The delta subunit of ATP synthase from Gammaproteobacteria presents a binder with a mixed chemical problem. Its helices form a patch of alanine, valine, leucine and aromatic side chains, bordered by amides and by charges of both signs. A partner has to cover the greasy part while accommodating polar groups that would otherwise be content in water.

The target sequence: MADNASIARPYAKAVFDLAQESGSFESWSAALEHLAAISRDESFQTLVLDPRTNDSRVVELLADLSKDSLPEGGTNFVKLLVQNDRLGSLTDIGQQYEELVAKAKAIVNAEVITAIALTDDQKASLSSALETRLGMKVSLAQTIDASLVGGAVVKAGDMVIDGSAKGRIEKLTTTLMR

The starting design, a 65-residue minibinder: MKLTAKELAKLFKIIKGLMPDDYAAVKFRLMNAKNEEEAEKILEKYKEEFLEEFEEEIEEFLASQ

The predicted pose of the binder on its target:
Amino acid sequence: MADNASIARPYAKAVFDLAQESGSFESWSAALEHLAAISRDESFQTLVLDPRTNDSRVVELLADLSKDSLPEGGTNFVKLLVQNDRLGSLTDIGQQYEELVAKAKAIVNAEVITAIALTDDQKASLSSALETRLGMKVSLAQTIDASLVGGAVVKAGDMVIDGSAKGRIEKLTTTLMR
Amino acid sequence: MKLTAKELAKLFKIIKGLMPDDYAAVKFRLMNAKNEEEAEKILEKYKEEFLEEFEEEIEEFLASQ
Repeated sequence: MADNASIARPYAKAVFDLAQESGSFESWSAALEHLAAISRDESFQTLVLDPRTNDSRVVELLADLSKDSLPEGGTNFVKLLVQNDRLGSLTDIGQQYEELVAKAKAIVNAEVITAIALTDDQKASLSSALETRLGMKVSLAQTIDASLVGGAVVKAGDMVIDGSAKGRIEKLTTTLMR
Repeated sequence: MKLTAKELAKLFKIIKGLMPDDYAAVKFRLMNAKNEEEAEKILEKYKEEFLEEFEEEIEEFLASQ
């Protein structure tokens, strides 16, 4: 049950959540890459395996080698990896973290087709609702089709919402927020 | 879903025993919490995610007790 990908996932997600909340994706990317490189170093591995080396010395060494690269919380992360004997998972943790970051930065192009141009407030509301539903950023493009009678069609990636029978954009926004 | 303090403690004992790396991840997030309110939000989020993700594992563990 505990394979390398399964072991790394909770650590990668925890770092991702912290980085997203603090706006620090890039500094955590650099820190994880740097820590992973240290963990693969032959001299470092020899030191960690020496029975005279305790956990606190390993933490101090990693902190010293990384002090210009560690974001807030980085020392706590190093402590936990050392305590749980998971330094060997650092490369996998970094890879899964970058996958999460790439998903979070994805932008979905959405097209909204209406009979009448949307106001700026209506565009903002629709964009926000789509972002909440899709979990991604949305770039909204408007297309006007006068043949639509009192309605809107929204296309975002593979998702299509045809609200033309129900009418106004307010109903589409309410549906997405539900 | 809100859990009592006893229920929450029991849940985290199960997590620690079954998924030590998931438990470590919760500890990391709590170590970086700025205050009690932020720590409570973190615990609630992990409680919801853990119950959703590991429901079968929790049920199997409890059935074996």

A script chose the mutations, applying each set to the parent sequence, meaning the best design up to that point. All structures and binding effects here, however plausible, were computed rather than measured.

## Design 1: positions 28, 32 and 54

Predicted engagement of the target by the F28T/N32V/F54I variant waned sharply, and no reliable pose emerged. In the parent, the binder's Phe28 reached from helix 2 into a pocket lined by the target's Ala14, Val15, Leu18, Trp28, Asn76, Phe77 and Leu80. Nearby, binder Asn32 lay against target Leu18 and hydrogen-bonded to Asn76, while loop residue Phe54 had no lasting contact. Small, polar threonine probably filled the pocket poorly, and valine cannot make that hydrogen bond, but their effects could not be separated.

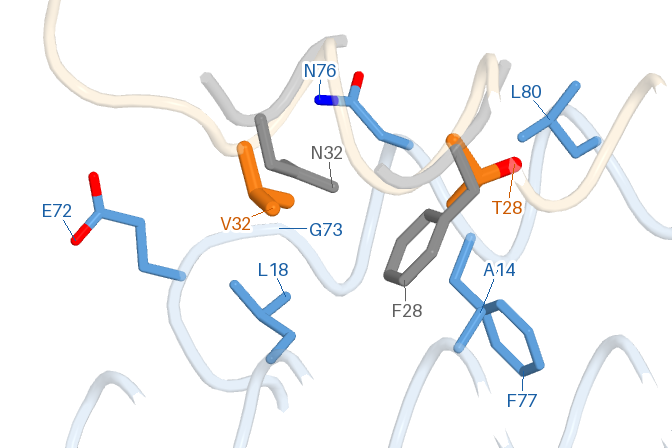
F28T and N32V overlaid on the parent's pose near target Leu18, Asn76 and Phe77, with old side chains in gray, new ones in orange and target residues in blue. Here and below, any dashes link polar atoms that lie close in one sampled model; the discussion ignores those that don't recur across predictions.

## Design 2: the start of helix 2

Upon D21H/D22T/A25M, the complex was predicted to form far less readily, again without a dependable pose. The binder's Asp21 had hydrogen-bonded to target Tyr11 and formed a salt bridge with Arg86, while its Asp22 and Ala25 rested on target Pro10. Histidine lacks the negative charge that suits an arginine, and methionine may have been too long for alanine's space.

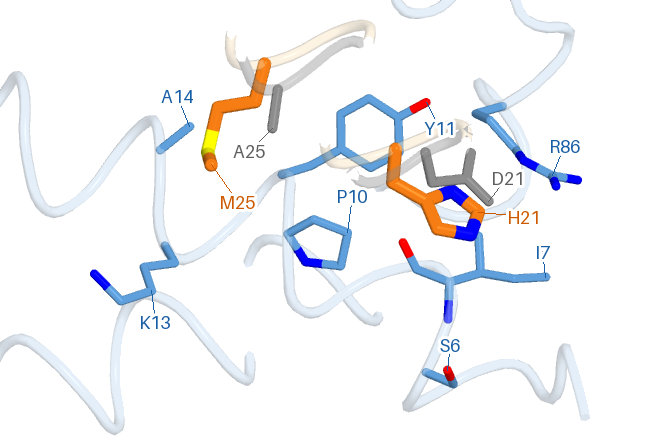
D21H and A25M overlaid on the parent's pose near target Pro10, Tyr11 and Arg86.

## Design 3: a loop and helix 4

In the T4S/E55P/F61Y variant, the binder's modelled hold on the target was stronger. Neither loop position 4 nor positions 55 and 61 in helix 4 touched the target consistently, before or after, so the contacts did not explain the gain. This design became the parent sequence.

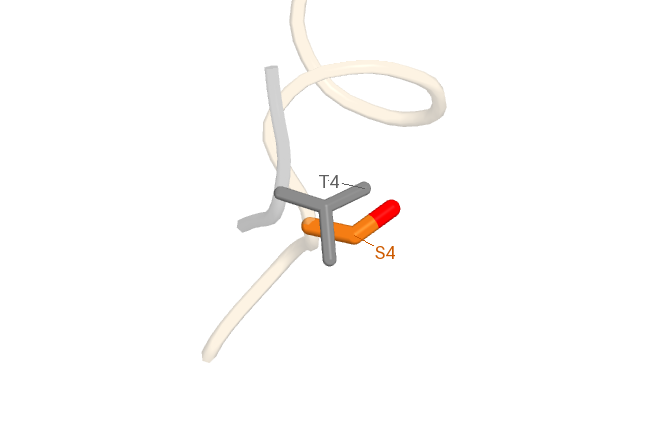
T4S, with no target residue close enough to be drawn.

## Design 4: both ends of helix 2

The predicted affinity of the D22Y/N32K variant came out far behind the parent's. Binder Tyr22 still met target Pro10 but gave up a salt bridge to Arg9 that aspartate made in this parent. Binder Lys32 stayed against target Leu18, trading the hydrogen bond to Asn76 for a salt bridge with Glu72.

Elsewhere, binder Lys27 left target Leu80, binder Phe28 left Asn76, and binder Glu49 approached the like-charged Asp17. The new, probably exposed ion pair apparently could not repay these disturbances.

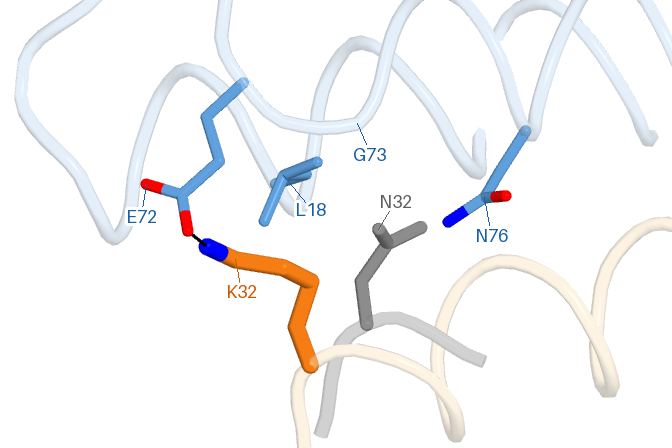
N32K beside target Leu18, Glu72 and Asn76.

## Design 5: positions 24 and 29

Computed engagement by the A24W/R29K variant fell steeply. Binder Trp24 kept alanine's contacts with target Tyr11 and Leu80 and added a hydrogen bond to Asn84. Binder Arg29, however, had bridged both Asp17 and Glu21 on the target, and lysine paired only with Asp17. Arginine's broad guanidinium group may span neighboring carboxylates better, though the bulky tryptophan could also have been responsible.

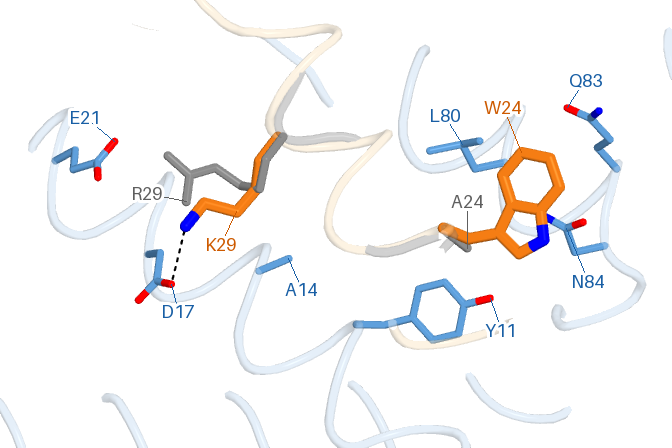
A24W and R29K with target Tyr11, Asp17, Glu21, Leu80 and Asn84.

## Design 6: helices 1 and 4

With G17K/L62K, the complex was expected to form more readily. Both binder positions lacked steady target contacts before and after. Lysine favors a helix more than glycine does and suits solvent better than leucine, so the benefit may have arisen within the binder. Both mutations were carried forward.

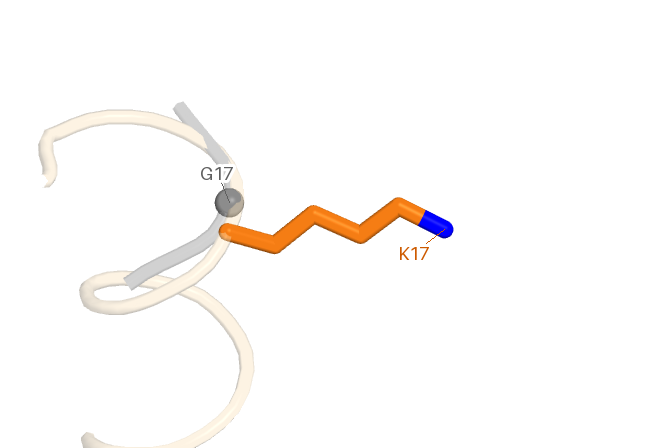
G17K, with no target residue within drawing range.

## Design 7: positions 22, 28 and 48

The D22A/F28L/E48D variant had a weaker predicted hold. Binder Ala22 lost the salt bridge to target Arg9 and only grazed Pro10, and binder Glu53 also lost its pairing with Arg9. Binder Leu28 kept the target's Leu18, Asn76, Phe77 and Leu80 but no longer reached Ala14, Val15 or Trp28. Position 48, in helix 3, stayed clear of the target. Either the lost charge pairs or the shallower packing could have mattered, and this design alone could not distinguish them.

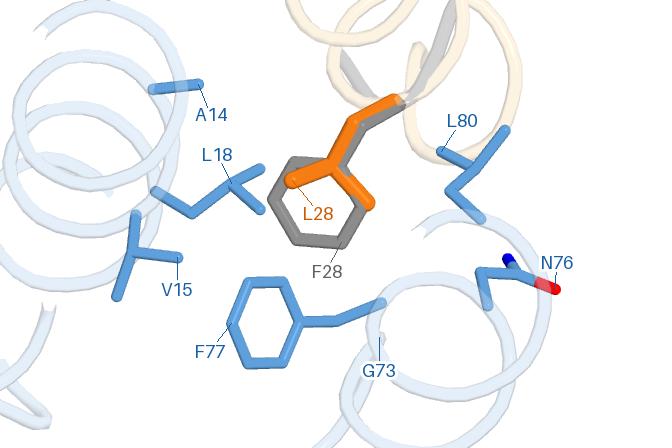
F28L among target Ala14, Val15, Leu18, Phe77 and Leu80.

## Design 8: positions 24, 31 and 49

Set against the parent, A24Y/M31V/E49Y came out behind in predicted affinity. Binder Tyr24 extended from target Tyr11 to Leu80 and hydrogen-bonded to Asn84. Binder Val31 touched Asn76 as methionine had, and Tyr49 hydrogen-bonded to target Arg9 and leaned on Lys13. Meanwhile, the binder's Lys27 lost Leu80 and its Glu53 lost Arg9. A large ring at position 24 had again added contacts in a poorer design, hinting that bulk there unsettled the fit.

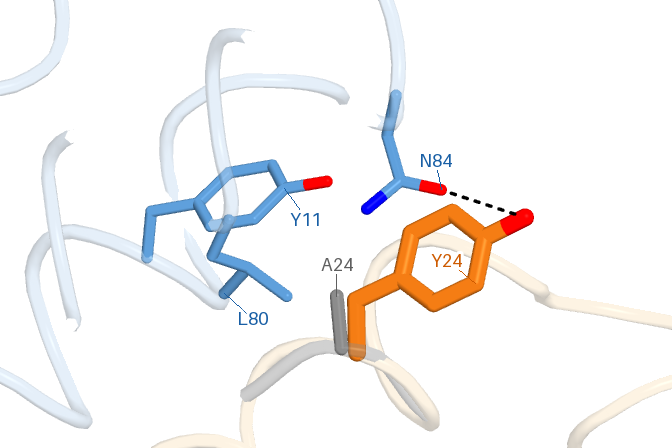
A24Y beside target Tyr11, Leu80 and Asn84.

## Design 9: positions 20, 28 and 31

Modelled engagement by the P20I/F28I/M31Y variant dropped so far that no trustworthy pose remained. In the parent, binder Pro20 brushed target Asn84, Phe28 filled the pocket and Met31 lay on Asn76. Isoleucine, like threonine, branches close to the backbone, which may suit both this helix and the pocket poorly. Losing the proline at the start of helix 2 or adding the tyrosine could also have contributed.

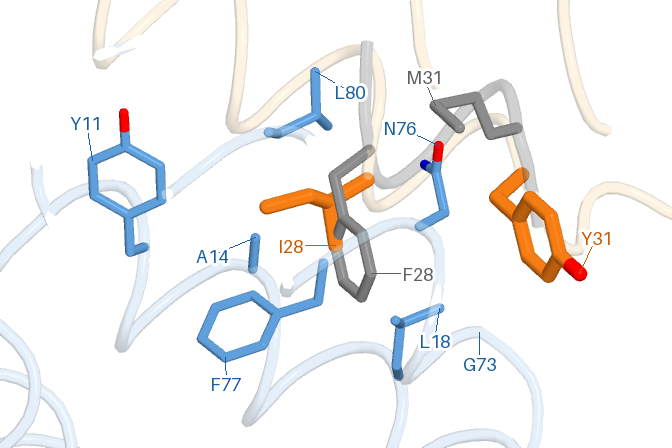
F28I and M31Y near target Leu18, Asn76, Phe77 and Leu80.

## Design 10: aromatics at 28 and 46

Upon F28W/Y46F, the computed complex formed much less readily. The binder's new tryptophan retained all of phenylalanine's partners and added a hydrogen bond to the backbone of target Gly73. Binder Phe46 lost tyrosine's faint contact with target Ala14. Along helix 2, Ala24 gained target Leu80 and Ala25 gained Tyr11, while Lys27 lost Leu80. The larger ring may have shifted the helix, although the contacts did not clearly account for so large a loss.

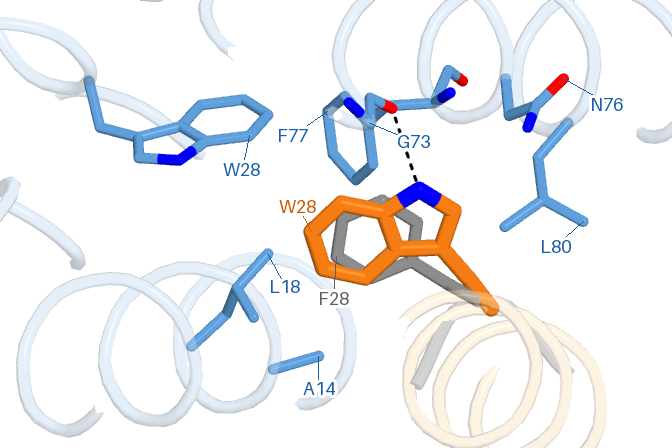
F28W with target Leu18, Trp28, Gly73 and Phe77.

## Design 11: positions 22, 45 and 46

In the D22H/K45R/Y46M variant, the expected hold was weaker. Binder Arg45 looked chemically attractive, pairing with target Glu21 as well as Asp17 and escaping lysine's proximity to the like-charged Lys13. But binder His22, still on Pro10, reduced the Arg9 salt bridge to a hydrogen bond, and Met46 lost the light touch on Ala14. Every replacement of Asp22 had come in a poorer design, which suggested that its charge helped.

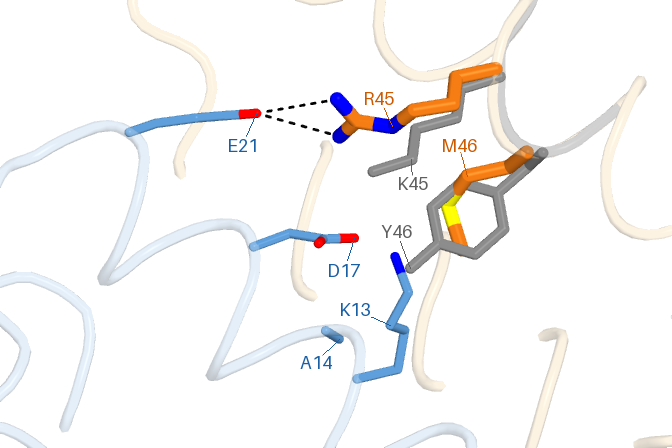
K45R and Y46M near target Lys13, Ala14, Asp17 and Glu21.

## Design 12: positions 27 and 54

The computed affinity of K27N/F54I trailed that of the parent. Binder Lys27 had lain against target Leu80, presumably through its hydrocarbon stem, and the shorter asparagine made no lasting contact. Binder Ile54 lost phenylalanine's glancing contact with target Arg9, and the bridge from binder Asp22 to Arg9 disappeared too. Either edge of the interface could have caused the decline.

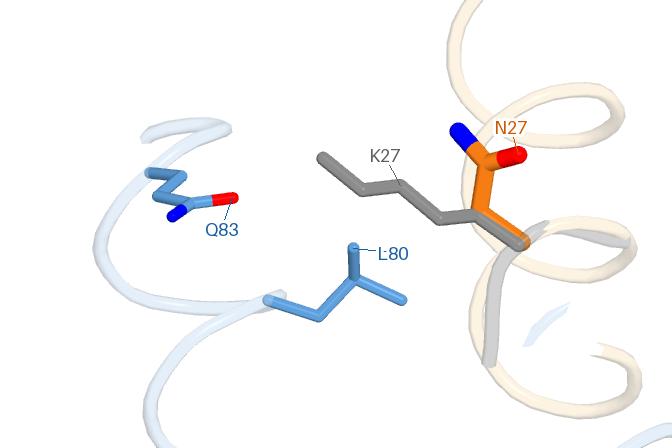
K27N beside target Leu80 and Gln83.

## Design 13: positions 21 and 29

Predicted engagement by the D21R/R29P variant collapsed, leaving no credible pose. Binder Asp21 had held the target's Tyr11 and Arg86, and its replacement would set one positive charge against another. Proline removed the salt bridges from binder Arg29 to target Asp17 and Glu21, and probably distorted helix 2, since it has no backbone NH to donate.

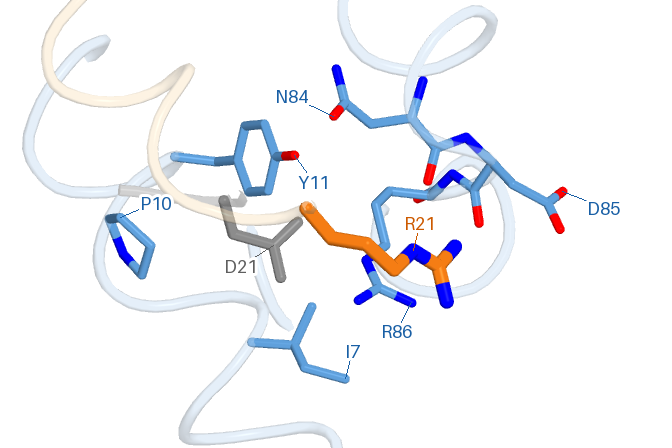
D21R overlaid on the parent's pose near target Tyr11, Asp85 and Arg86.

## Design 14: helices 1 and 3

After L18I/E48D, the complex was predicted to form more readily. Neither binder position had a steady target contact in either form. Binder Arg29 stopped packing against target Asp17 while keeping its salt bridge, and binder Glu53 lost its bridge to Arg9, so the contacts offered no reason for the gain. This design became the new parent sequence.

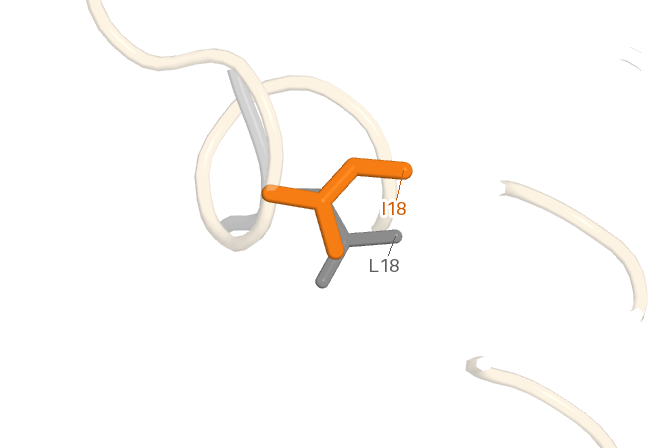
The binder's L18I, with no target residue near enough to show.

## Design 15: tyrosines at 28 and 32

The modelled hold of the F28Y/N32Y variant was weaker. Binder Tyr28 hydrogen-bonded to the backbone of target Gly73 but lost Ala14, Val15 and Trp28. Binder Tyr32 preserved asparagine's contacts with target Leu18 and Asn76 and added Gly73. Binder Arg29 settled against Asp17 again, while Lys27 left Leu80. As with tryptophan, a polar group at position 28 had found Gly73 in a poorer design, suggesting that the pocket preferred plain hydrocarbon.

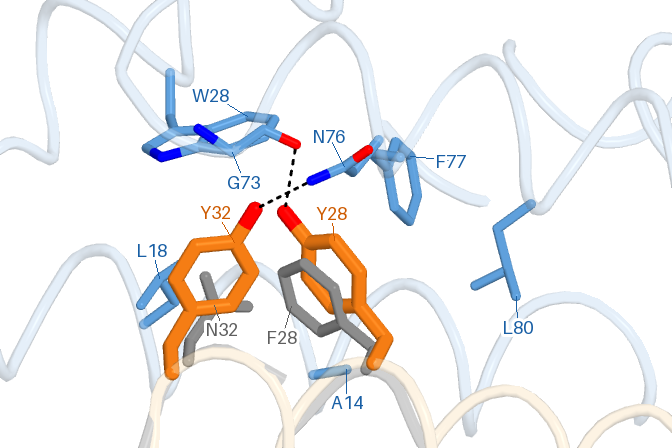
F28Y and N32Y near target Leu18, Gly73 and Asn76, with the old binder overlaid on the new pose.

## Design 16: neighbors 28 and 29

In predicted affinity, F28L/R29P came out far behind the parent. Binder Leu28 kept most of the pocket, missing target Trp28 and Leu80, but Pro29 surrendered Ala14 and the salt bridges to Asp17 and Glu21. Binder Asn32 also left target Leu18. A new backbone hydrogen bond between binder Met31 and Asn76, and the removal of binder Glu38 from the like-charged Glu21, did not compensate. The mid-helix proline seemed the likelier cause.

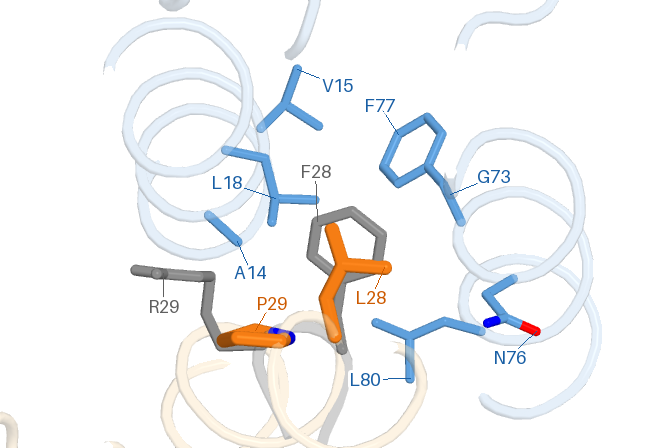
F28L and R29P near target Ala14, Val15, Leu18 and Phe77.

## Design 17: positions 26 and 28

Predicted engagement by the V26A/F28L variant persisted about unchanged, and the parent was kept. Binder position 26 stayed off the target. Leu28 again missed the target's Ala14, Val15 and Trp28, while binder Arg29 gained packing against target Asp17 and Leu18. Leucine therefore appeared tolerable, at least alongside Ala26, which pointed toward D22A in design 7 and R29P in design 16 as the more probable liabilities.

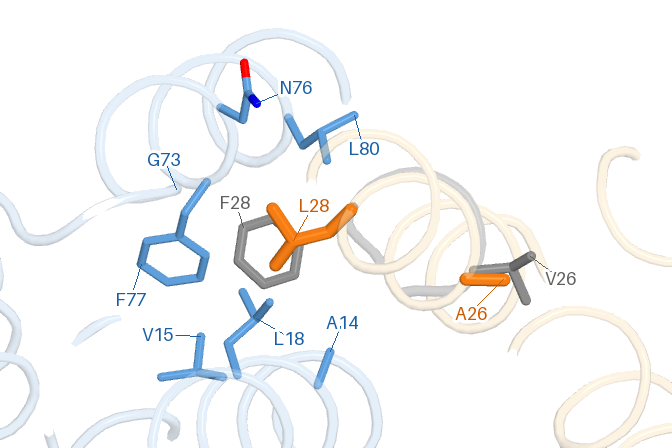
V26A and F28L, with target Leu18, Asn76, Phe77 and Leu80.

## The overall result

The best sequence was design 14, carrying T4S/G17K/L18I/E48D/E55P/F61Y/L62K: MKLSAKELAKLFKIIKKIMPDDYAAVKFRLMNAKNEEEAEKILEKYKDEFLEEFPEEIEEYKASQ

Its predicted binding was far better than the start's, with a confidently modelled interface. Yet none of the retained mutations contacted the target steadily, so they may have worked by supporting the binder's fold.

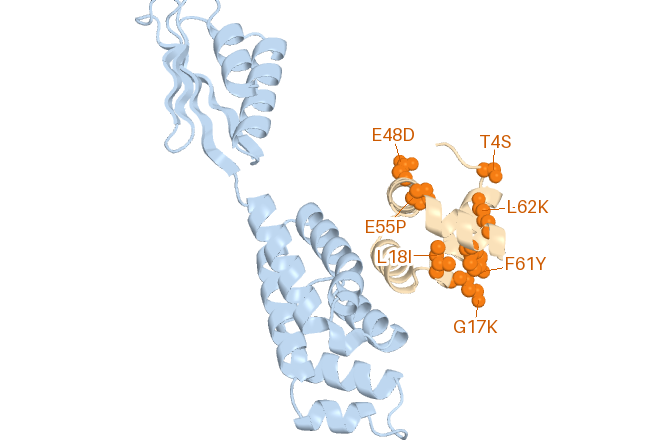
The final complex, with the target in pale blue, the binder in pale orange and side chains that differ from the start as orange spheres.

## What the target wanted

The predictions favored an interface carried by binder helix 2, with a nonpolar side chain at position 28 in the pocket around target Leu18, Phe77 and Leu80. Phenylalanine fitted, and leucine could stand in. On either side, they favored binder Asp21 facing Tyr11 and Arg86, and binder Arg29 spanning Asp17 and Glu21, with Lys45 also pairing with Asp17.

The favored supporting residues on the binder were an aspartate at 22 near Pro10 and Arg9, although its salt bridge came and went, and small alanines at 24 and 25. A long lysine at 27 covered target Leu80 and, in the final model, hydrogen-bonded to Gln83, while binder Met31 and Asn32 met Asn76.

Because mutations always came in groups, the warnings were inferences. The predictions argued against threonine, isoleucine, tyrosine or tryptophan at binder position 28, large rings at 24, proline within helix 2, and removing or reversing its complementary charges. Extra hydrogen bonds and salt bridges at the rim never sufficed to improve predicted binding.